# Trading side chains on an antibody against a YCII-related protein

The target is a YCII-related domain-containing protein from Hyphomicrobiales, and the binder is an antibody Fv, one heavy-chain and one light-chain variable domain. All the structures are computer models, and every verdict on binding rests on a predicted score for the interface, not a laboratory measurement. Whether any of these antibodies really binds is unknown.

Target sequence: MAGNDGPRETTAPTIFHCRLIPPRPDFAFTLTEEERELMGRHADYLRGKLAEGTMILAGPVADPAGPWGLLILRVGSEAEARAVTDGDPVSNSGRGFRYEILPLISAIL

Starting design, heavy chain then light chain: VH: EVQLQQSGAELVKPGASVKLSCTASGFTLTFYEVHWVKQRPEQGLEWIGRIIFRNGNTKYDPKFQGKATITADTSSNSAYLQLSSLTSEDTAVYYCSRYFALIFDDYWGQGTLVTVSA VL: DIQMTQSPSSLSASLGGKVTITCKASQDLRKFVAWYQHKPGKGPRLLIHYTKTLQPGIPSRFSGSGSGRDYSFSISNLEPEDIATYYCLQYRTLWTFGGGTKLEIK

Folding the sequences together gives this model.
């Protein structure tokens, strides 16, 4: 009288949409040398997260109001997503970058 | 599919002008720069200049100031290179490249041959 | 005005071998160096940017290194498809190409 499949163990979101907001709308077109170097360190950081399997993809979004950075993370909690984005060199630069983090309700992978 | 289509080969006389085109298909140039590069026979690549598509801002190598004019047209999704007062030194293949500097994302046309002959 | 001196201007090497090409700049480039492959009838193809970052789809037998004014590019395990002219590009201030290196495989 048993033999049903209970729900899967993981009920918390594991996929997070992270929006990297640059310090200005025209950032991608007006980079200083220091900003170009910072973006190099940012890219290296993200490549590391991709290699670990922590990040599924990243890229600049073609928003008419100005490009911004998309990251899609696979982590176990919002706290872990925040730890990843806080570790990004851009977050520690003092240059006015910020991340907005939202969980996906569901994902097709 | 992403493509940059460059206009066809040109045979022109000294003293004339020519306008080369570089047209994007499969994407919009809105978020890109377009760079122009010259290659003379048996010589290397020379950077001519670039235009930031969304605001029209240009930069040129000093050697091409007054020789080259780079323009953009959003309605045709195209960039142009105009060369004036042509001489035999302008005989070359001219490449366009779309370029997104933030991540060094580039894509190149196949080139346009310009031949300046009396 | 940044001057780029690329060496050698030509070289010949054996299949499966290794070659190294150098570029020296007139001033510090802060690693803003790219490497291009150019074959007749095609547009230049980006291989490496920011000194050592490979473009997607470029095999790891291509590599780059350097800092300051001095940069190197190497191809290992040479294949027939590697016959081309190779260029460094500085992109710290505007763009400047090196003079190119014509690679032949004997």
């Amino acid at each position: 009288m048993a033999g049903n499949d209970g729900p899967r163990e993981t009920t918390a979101p594991t996929i997070f949409h992270c929006r990297l907001i640059p310090p200005r709308p025209d950032f991608a077109f007006t980079l200083t040398e220091e900003e170009r170097e910072l973006m190099g360190r940012h890219a290296d950081y993200l490549r590391g997260k991709l290699a670990e399997g922590t990040m599924i993809l990243a890229g600049p979004v073609a928003d008419p109001a100005g490009p911004w950075g998309l990251l899609i993370l696979r982590v176990g909690s919002e706290a872990e997503a925040r730890a990843v984005t806080d570790g990004d060199p851009v977050s520690n630069s003092g240059r006015g970058f910020r991340y907005e983090i939202l969980p996906l309700i569901s994902a097709i992978l | 599919e992403v493509q940059l289509q460059q206009s066809g080969a040109e045979l022109v006389k000294p003293g004339a002008s020519v306008k080369l085109s570089c047209t994007a298909s499969g994407f919009t140039l809105t978020f890109y720069e377009v760079h122009w590069v010259k290659q003379r026979p048996e010589q290397g690549l020379e950077w001519i200049g670039r235009i930031i598509f969304r605001n029209g801002n240009t930069k040129y190598d000093p050697k091409f100031q007054g020789k080259a004019t780079i323009t953009a047209d959003t309605s045709s999704n195209s960039a142009y290179l105009q060369l004036s007062s042509l001489t035999s030194e302008d005989t070359a293949v001219y490449y366009c490249s779309r370029y997104f500097a933030l991540i060094f994302d580039d894509y190149w046309g196949q080139g346009t041959l310009v031949t300046v002959s009396a | 005005d940044i001057q780029m001196t690329q060496s050698p201007s030509s070289l010949s090497a054996s299949l499966g071998g290794k070659v190294t090409i150098t570029c020296k700049a007139s001033q510090d480039l802060r690693k803003f160096v790219a490497w291009y492959q150019h074959k007749p009838g095609k547009g230049p193809r980006l291989l490496i940017h920011y000194t050592k970052t490979l473009q997607p789809g470029i095999p790891s037998r291509f590599s780059g290194s350097g800092s300051g004014r001095d940069y190197s590019f190497s191809i290992s395990n040479l294949e027939p498809e590697d016959i081309a002219t190779y260029y460094c590009l500085q992109y710290r201030t505007l763009w400047t190409f090196g003079g190119g290196t014509k690679l032949e495989i004997k």

Residues are numbered sequentially along each chain. In the starting model, the heavy chain covered the target's Phe27–Phe29 stretch and nearby loops. Heavy-chain Phe31 lay against Ala62, Asp63 and Pro67, while Arg54 packed on Phe29 and hydrogen-bonded to the backbone of Pro64. Heavy-chain Phe100, Leu102 and Ile103 met Ala28, Pro60, Phe27, Leu31 and Met39. The light chain faced a charged helix: its Arg30 and Arg92 formed salt bridges with target glutamates, and Phe32 and Tyr91 sat near target Arg36.

Each mutant below was built on the current lead, which changed only when a mutant was predicted to bind better.

## Light chain: glutamate for Arg92, histidine for Thr93

This pair of swaps was predicted to be strongly unfavorable for binding, so the starting design stayed the lead. Arg92 had packed on target Glu33 and formed a salt bridge with it. Glu92 kept the backbone hydrogen bond to target Arg36 but set a negative charge close to Glu33, and repulsion there probably hurt. His93 only grazed Arg36, where Thr93 had made no steady contact. The two swaps were not tested apart.

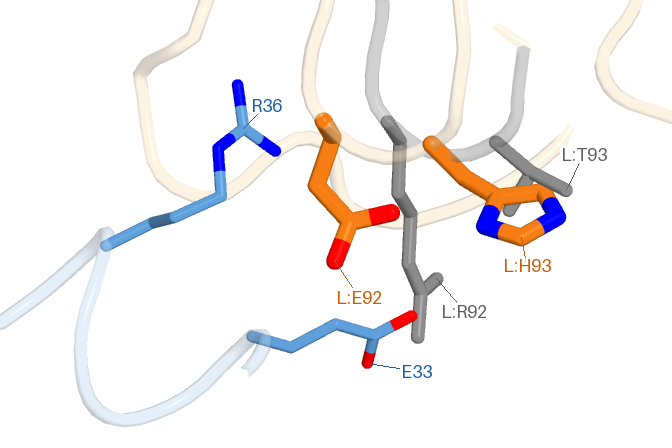
Light-chain Arg92 to glutamate and Thr93 to histidine, near target Glu33 and Arg36; old side chains are gray, new ones orange and target residues blue. In every panel, a dashed line is a polar contact in that particular model; the text goes by what most predictions agree on, which may be fewer bonds.

## Light chain: glutamate for Arg30, tryptophan for His49

The interface with these two swaps was predicted to be about as stable as before, and the lead did not change. Arg30 had bridged target Glu33, Glu34 and Glu37; Glu30 merely packed on Glu37. Trp49 lost a faint touch on Arg47. Elsewhere, light-chain Phe32 and Tyr91 let go of Arg36, but light-chain Lys31 gained a salt bridge with target Asp44, and heavy-chain Ile52 and Ala101 reached Phe29 and Ala28. Those gains may have offset the losses.

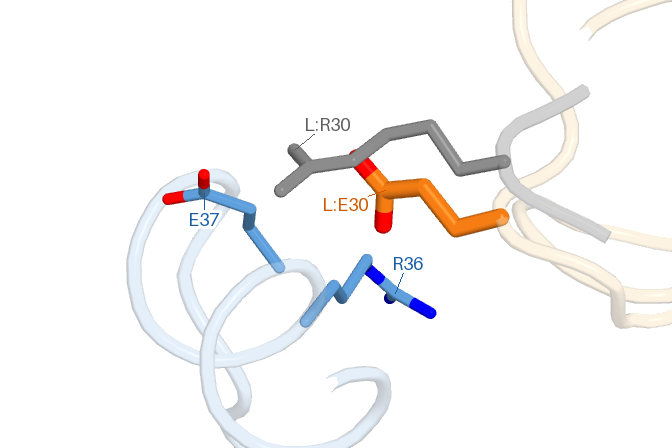
Light-chain Arg30 to glutamate, near target Arg36 and Glu37, with the old binder laid onto the new pose.

## Light chain: glutamate for Phe32

Scoring this mutant suggested poorer binding to the target, and the starting design remained the lead. Phe32 had packed on Arg36 and Glu37. Glu32 formed a salt bridge with Arg36 instead, but light-chain Arg30 lost its bridge to Glu33, and the heavy-chain contacts rearranged. The new charge pair probably did not make up for the lost aromatic packing.

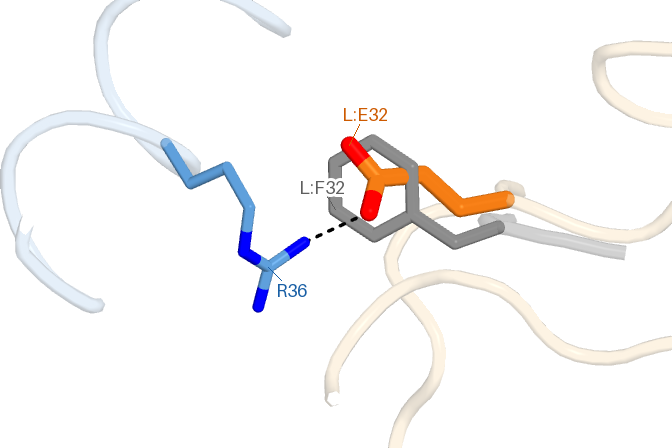
Light-chain Phe32 to glutamate, near target Arg36, with the old binder laid onto the new pose.

## Heavy chain: tyrosine for Arg54; light chain: lysine for Arg30

Together these swaps were predicted to be neutral for binding, leaving the lead as it was. Tyr54 packed on target Asp26 and Phe29 but gave up the hydrogen bond to the Pro64 backbone. Lys30 kept the positive charge yet only brushed Glu33 and Glu37, with no salt bridge. Heavy-chain Ile52 also came to rest on Phe29. Gains on one side may have balanced losses on the other.

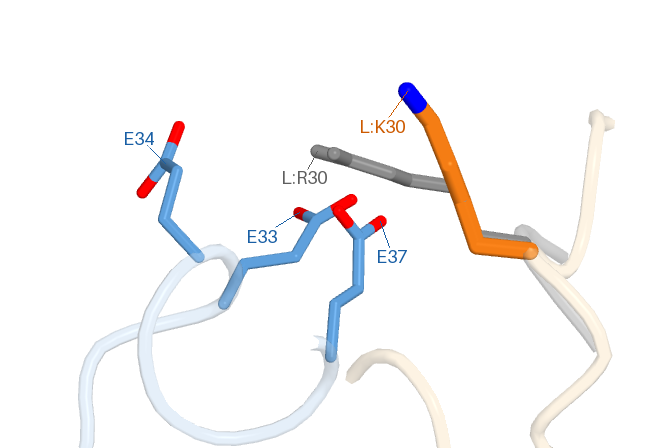
Light-chain Arg30 to lysine, near target Glu33, Glu34 and Glu37.

## Heavy chain: tryptophan for Phe31, leucine for Arg54

The modelled interface was plausibly as stable as before, so the lead held. Trp31 kept the contacts of Phe31 with Ala62, Asp63 and Pro67 and added Pro64. Leu54 still packed on Phe29 but lost the hydrogen bond to the Pro64 backbone, and heavy-chain Phe100 gained contact with Phe29. The extra packing may simply have paid for the lost hydrogen bond.

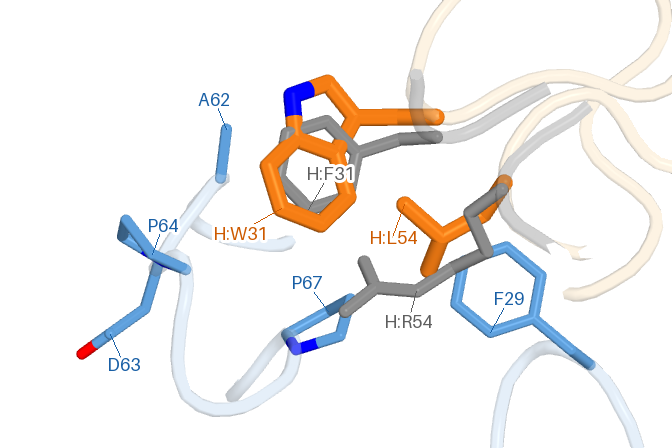
Heavy-chain Phe31 to tryptophan and Arg54 to leucine, near target Phe29, Ala62, Asp63, Pro64 and Pro67.

## Heavy chain: phenylalanine for Arg54

Scoring this single swap suggested better binding to the target, and the mutant became the current lead. Arg54 had packed on Phe29 and hydrogen-bonded to the Pro64 backbone. Phe54 dropped that bond but packed on both Phe29 and Gly66, while heavy-chain Ile52 and Phe100 also settled on Phe29. A nonpolar aromatic ring probably suits this greasy spot.

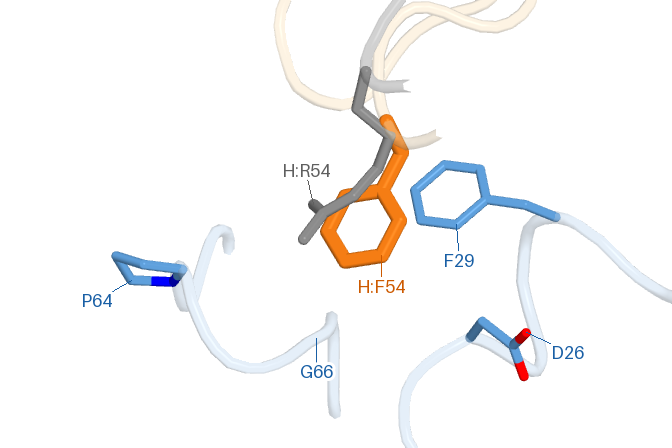
Heavy-chain Arg54 to phenylalanine, near target Asp26, Phe29, Pro64 and Gly66.

## Heavy chain: tyrosine for Phe54

Adding a hydroxyl to the new ring was predicted to be neutral for binding, and Phe54 stayed in the lead. Tyr54 still packed on Phe29 but no longer on Gly66, and heavy-chain Phe100 lost its hold on Phe29. The shared aromatic ring may explain why so little changed.

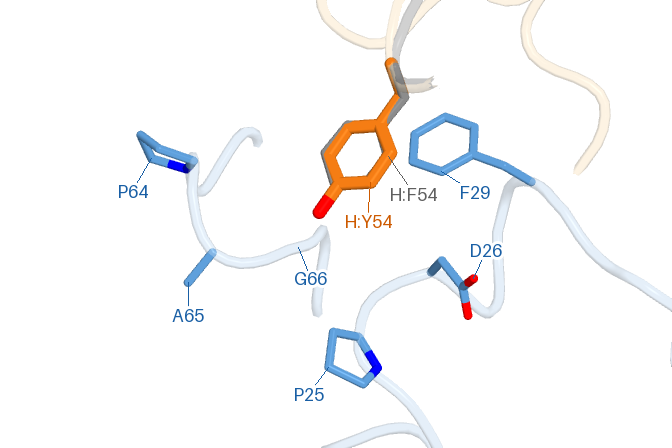
Heavy-chain Phe54 to tyrosine, near target Pro25, Asp26, Phe29, Pro64, Ala65 and Gly66.

## Heavy chain: isoleucine for Phe31; light chain: aspartate for Tyr91

With both swaps the interface was predicted to be more stable, and this mutant became the current lead. Ile31 kept Ala62 and Pro67 but lost Phe29, Asp63 and Pro64. Asp91 held on to the backbone hydrogen bond to target Arg36 and added a salt bridge through its side chain. That pairing of opposite charges probably helped, though the swaps were never separated. Nearby, heavy-chain Phe54 gained Ala65, heavy-chain Leu102 gained Ala28 and light-chain Phe32 gained Glu33, while light-chain Arg92 lost its backbone bond to Arg36.

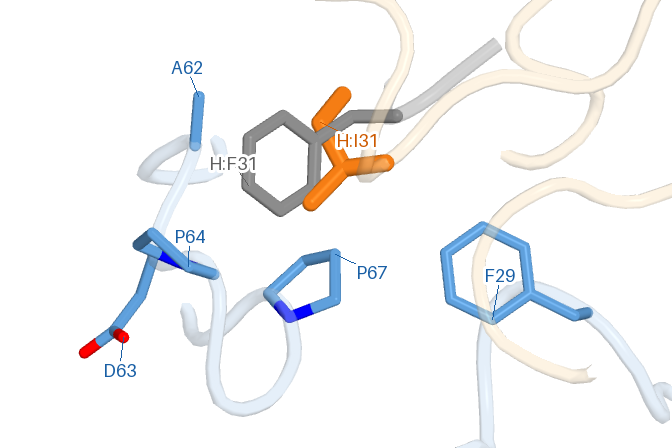
Heavy-chain Phe31 to isoleucine, near target Phe29, Ala62, Asp63, Pro64 and Pro67.

## Heavy chain: aspartate for Phe54; light chain: isoleucine for Phe32

Scoring this pair suggested much poorer binding to the target, so the lead stood. Phe54 had packed on Pro25, Asp26, Phe29, Ala65 and Gly66, and Phe32 on Glu33 and Arg36. The model could not place this mutant on the target reliably, so its new contacts cannot be read. A charged side chain in place of Phe54 probably fits poorly among mostly nonpolar neighbors, but the share owed to each swap is unknown.

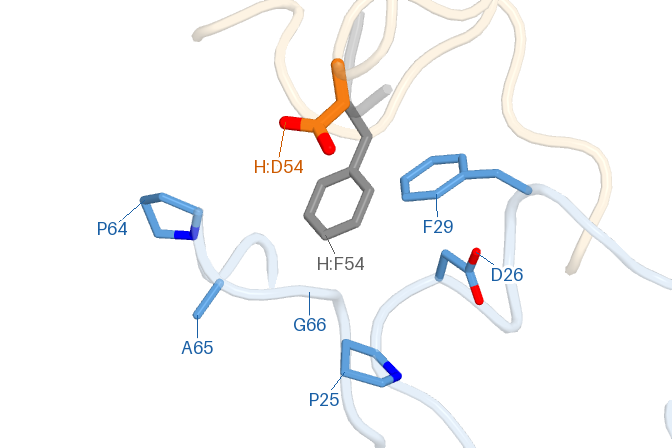
Heavy-chain Phe54 to aspartate, near target Pro25, Asp26, Phe29, Pro64, Ala65 and Gly66, with the mutant laid onto the earlier design's pose.

## Light chain: histidine for Phe32

This swap was predicted to be unfavorable for binding, and the lead was kept. His32 packed on target Arg36 and hydrogen-bonded to it, but lost Phe32's packing on Glu33. Light-chain Arg92 regained its backbone bond to Arg36, whereas Arg30 lost its salt bridge with Glu34. The smaller, more polar ring probably packed less well.

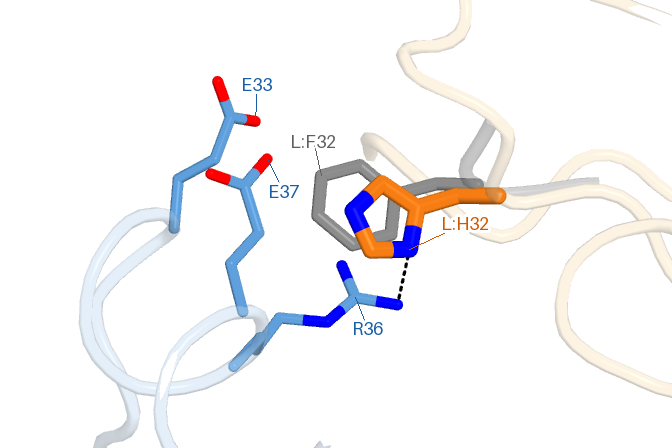
Light-chain Phe32 to histidine, near target Glu33, Arg36 and Glu37.

## Light chain: histidine for Arg30

The interface with His30 was predicted to be less stable, so Arg30 stayed. Arg30 had packed on Glu33 and bridged Glu33, Glu34 and Glu37. His30 packed on Glu33 and hydrogen-bonded to it, but all three salt bridges were gone. A shorter side chain with a weaker positive charge is probably a poor match for this acidic cluster.

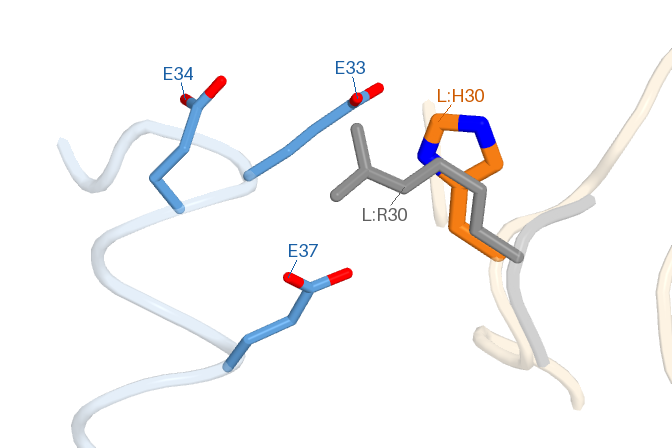
Light-chain Arg30 to histidine, near target Glu33, Glu34 and Glu37.

## Light chain: lysine for Arg30, glycine for Phe32

Scoring this double mutant suggested far poorer binding to the target, and the lead was unchanged. Lys30 just skimmed Glu33, where Arg30 had formed three salt bridges. Gly32, with no side chain to offer, lost the packing on Glu33 and Arg36. Heavy-chain Leu102 also came away from Leu31. The lost packing and charge pairing probably both mattered, but the result cannot be divided between them.

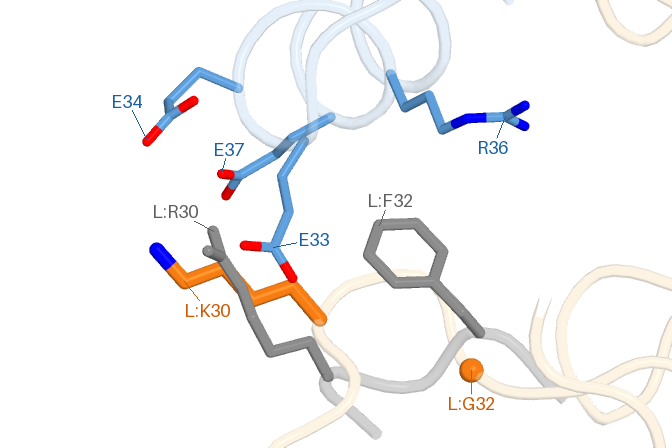
Light-chain Arg30 to lysine and Phe32 to glycine, near target Glu33, Glu34, Arg36 and Glu37.

## Light chain: aspartate for Arg30

Reversing the charge here was predicted to be highly unfavorable for binding, and the lead kept its arginine. Asp30 made no steady contact with the target, and light-chain Phe32 lost its packing on Glu33. Repulsion from the glutamates is a likely cause. Still, Glu30 alongside Trp49 had cost nothing on the starting design, so the effect may depend on the surroundings.

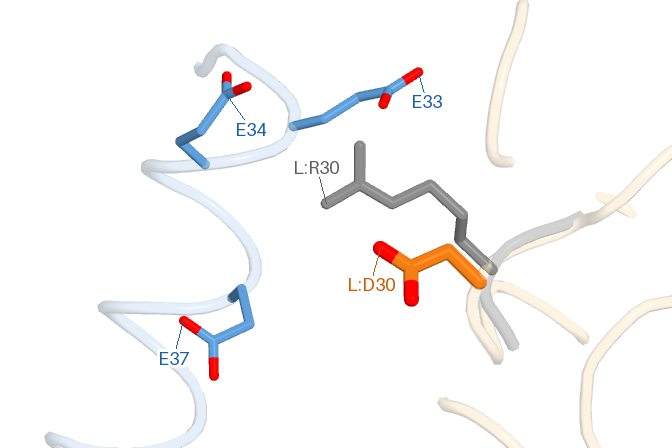
Light-chain Arg30 to aspartate, near target Glu33, Glu34 and Glu37.

## Heavy chain: glutamate for Phe54, valine for Ile103

The interface with these swaps was predicted to be far less stable, and the lead remained in place. Glu54 only skimmed Phe29 and Pro64, giving up the broad packing of Phe54, and heavy-chain Phe100 lost Phe29. Val103 still packed on Pro60, as Ile103 had. Putting a charge in a largely nonpolar pocket is the likelier problem, though Val103 was not tested alone.

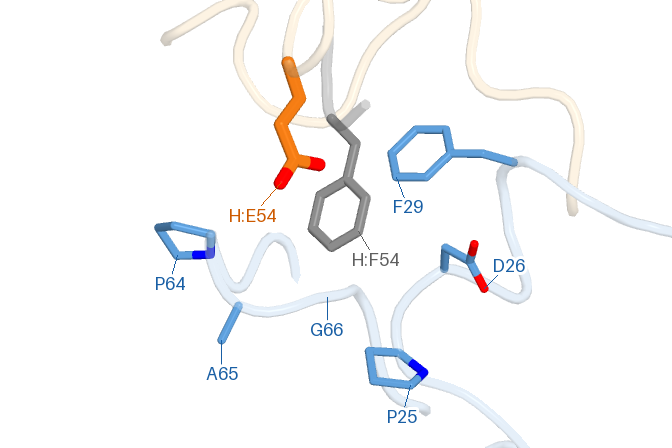
Heavy-chain Phe54 to glutamate, near target Pro25, Asp26, Phe29, Pro64, Ala65 and Gly66.

## Heavy chain: threonine for Ile103; light chain: asparagine for Tyr50

Scoring these two swaps together suggested better binding to the target, and the mutant became the current lead. Thr103 packed on Pro60 just as Ile103 had. Asn50 exchanged a faint touch on Glu37 for one on Arg36, and light-chain Phe32 gained packing on Glu37. These small shifts do not clearly explain the gain, nor show which swap brought it.

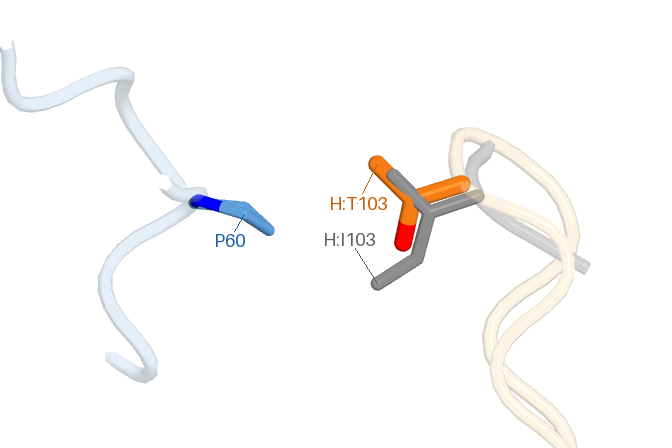
Heavy-chain Ile103 to threonine, near target Pro60.

## Heavy chain: serine for Phe100, proline for Ala101

This pair was predicted to be unfavorable for binding, so the lead was retained. Phe100 had packed on Ala28, Phe29, Pro60 and Pro67; Ser100 made no steady contact with any of them. Pro101 added only light touches on Ala28 and Leu31, and heavy-chain Leu102 lost Leu31. A small polar side chain probably could not fill the space left by the ring.

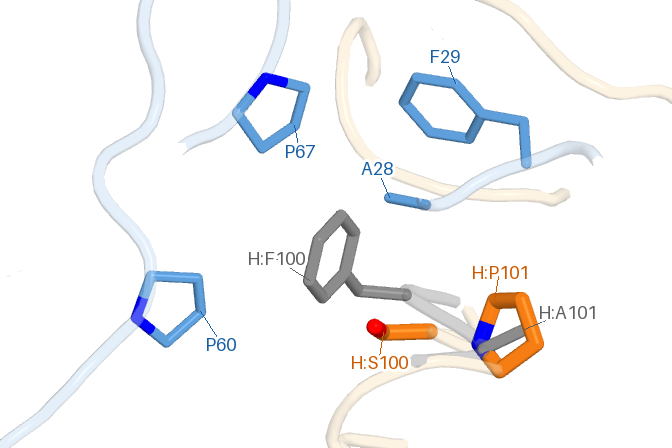
Heavy-chain Phe100 to serine and Ala101 to proline, near target Ala28, Phe29, Pro60 and Pro67.

## Light chain: tyrosine for Phe32, serine for Asp91

The interface carrying both swaps was predicted to be less stable, and the lead stayed put. Tyr32 packed on Arg36 but lost Glu33 and Glu37. Ser91 kept the backbone hydrogen bond to Arg36 and added one from its side chain, but could not replace the salt bridge. Light-chain Arg30 and Arg92 and heavy-chain Leu102 each lost a contact too. Losing the negative charge beside Arg36 probably contributed, though Tyr32 clouds the picture.

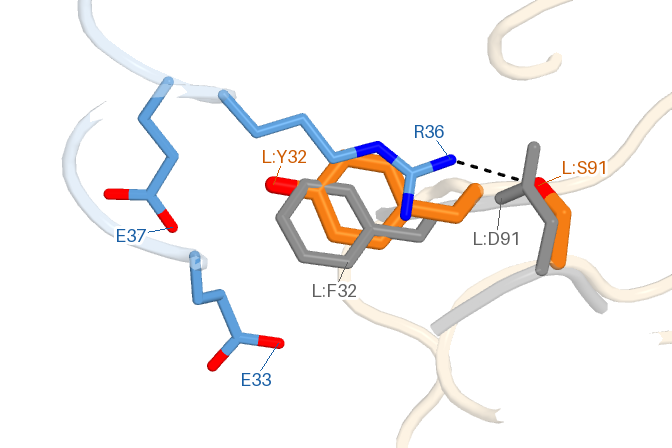
Light-chain Phe32 to tyrosine and Asp91 to serine, near target Glu33, Arg36 and Glu37.

## The design that came out ahead

The best design overall was the mutant that brought in heavy-chain Thr103 and light-chain Asn50. It also carried heavy-chain Ile31 and Phe54 and light-chain Asp91. It was predicted to bind far better than the starting design, with a confidently modelled interface.

Final design, heavy chain then light chain: VH: EVQLQQSGAELVKPGASVKLSCTASGFTLTIYEVHWVKQRPEQGLEWIGRIIFFNGNTKYDPKFQGKATITADTSSNSAYLQLSSLTSEDTAVYYCSRYFALTFDDYWGQGTLVTVSA VL: DIQMTQSPSSLSASLGGKVTITCKASQDLRKFVAWYQHKPGKGPRLLIHNTKTLQPGIPSRFSGSGSGRDYSFSISNLEPEDIATYYCLQDRTLWTFGGGTKLEIK

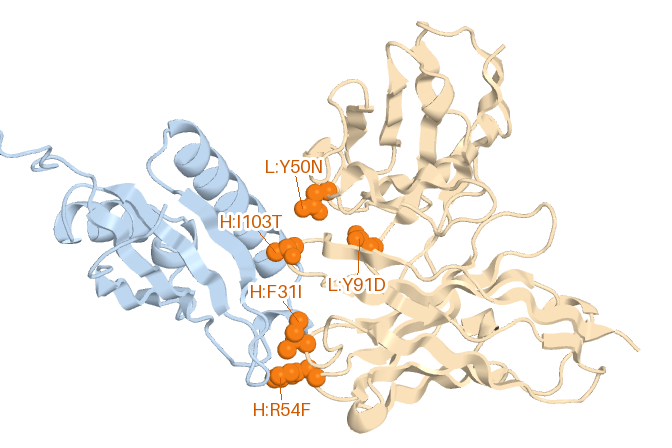
The whole final complex, with the target in pale blue, the binder in pale orange and the side chains that differ from the starting design as orange spheres.

## What this target wants from a binder

The predictions favor a nonpolar heavy-chain surface over the target's Phe29 and its neighboring loops. Position 54 is the clearest case: phenylalanine improved on arginine by itself, and tyrosine matched phenylalanine. Leucine, tested with Trp31, brought no gain over arginine. Aspartate and glutamate are best avoided there, although each was tested with a second swap. Phe100 also looks worth keeping, with the caution that Ser100 came together with Pro101. At position 31, isoleucine appeared in a better design, but its own effect is unknown; the same holds for Thr103.

On the light chain, the predictions favor matching charges to the helix. Arginine at position 30 suits Glu33, Glu34 and Glu37: histidine and especially aspartate did worse alone, while the neutral results for lysine and glutamate came on the starting design with other swaps. Arg92 seems to play a similar role opposite Glu33, and a negative charge there looks risky. Asp91 offers a plausible partner for Arg36, though it was never tested alone.

Between those charges, position 32 favors phenylalanine. Glutamate and histidine did worse alone, even while forming polar contacts with Arg36, and isoleucine, glycine and tyrosine did worse in pairs. The overall pattern is an aromatic, nonpolar heavy-chain patch beside a light chain whose charges oppose those of the target.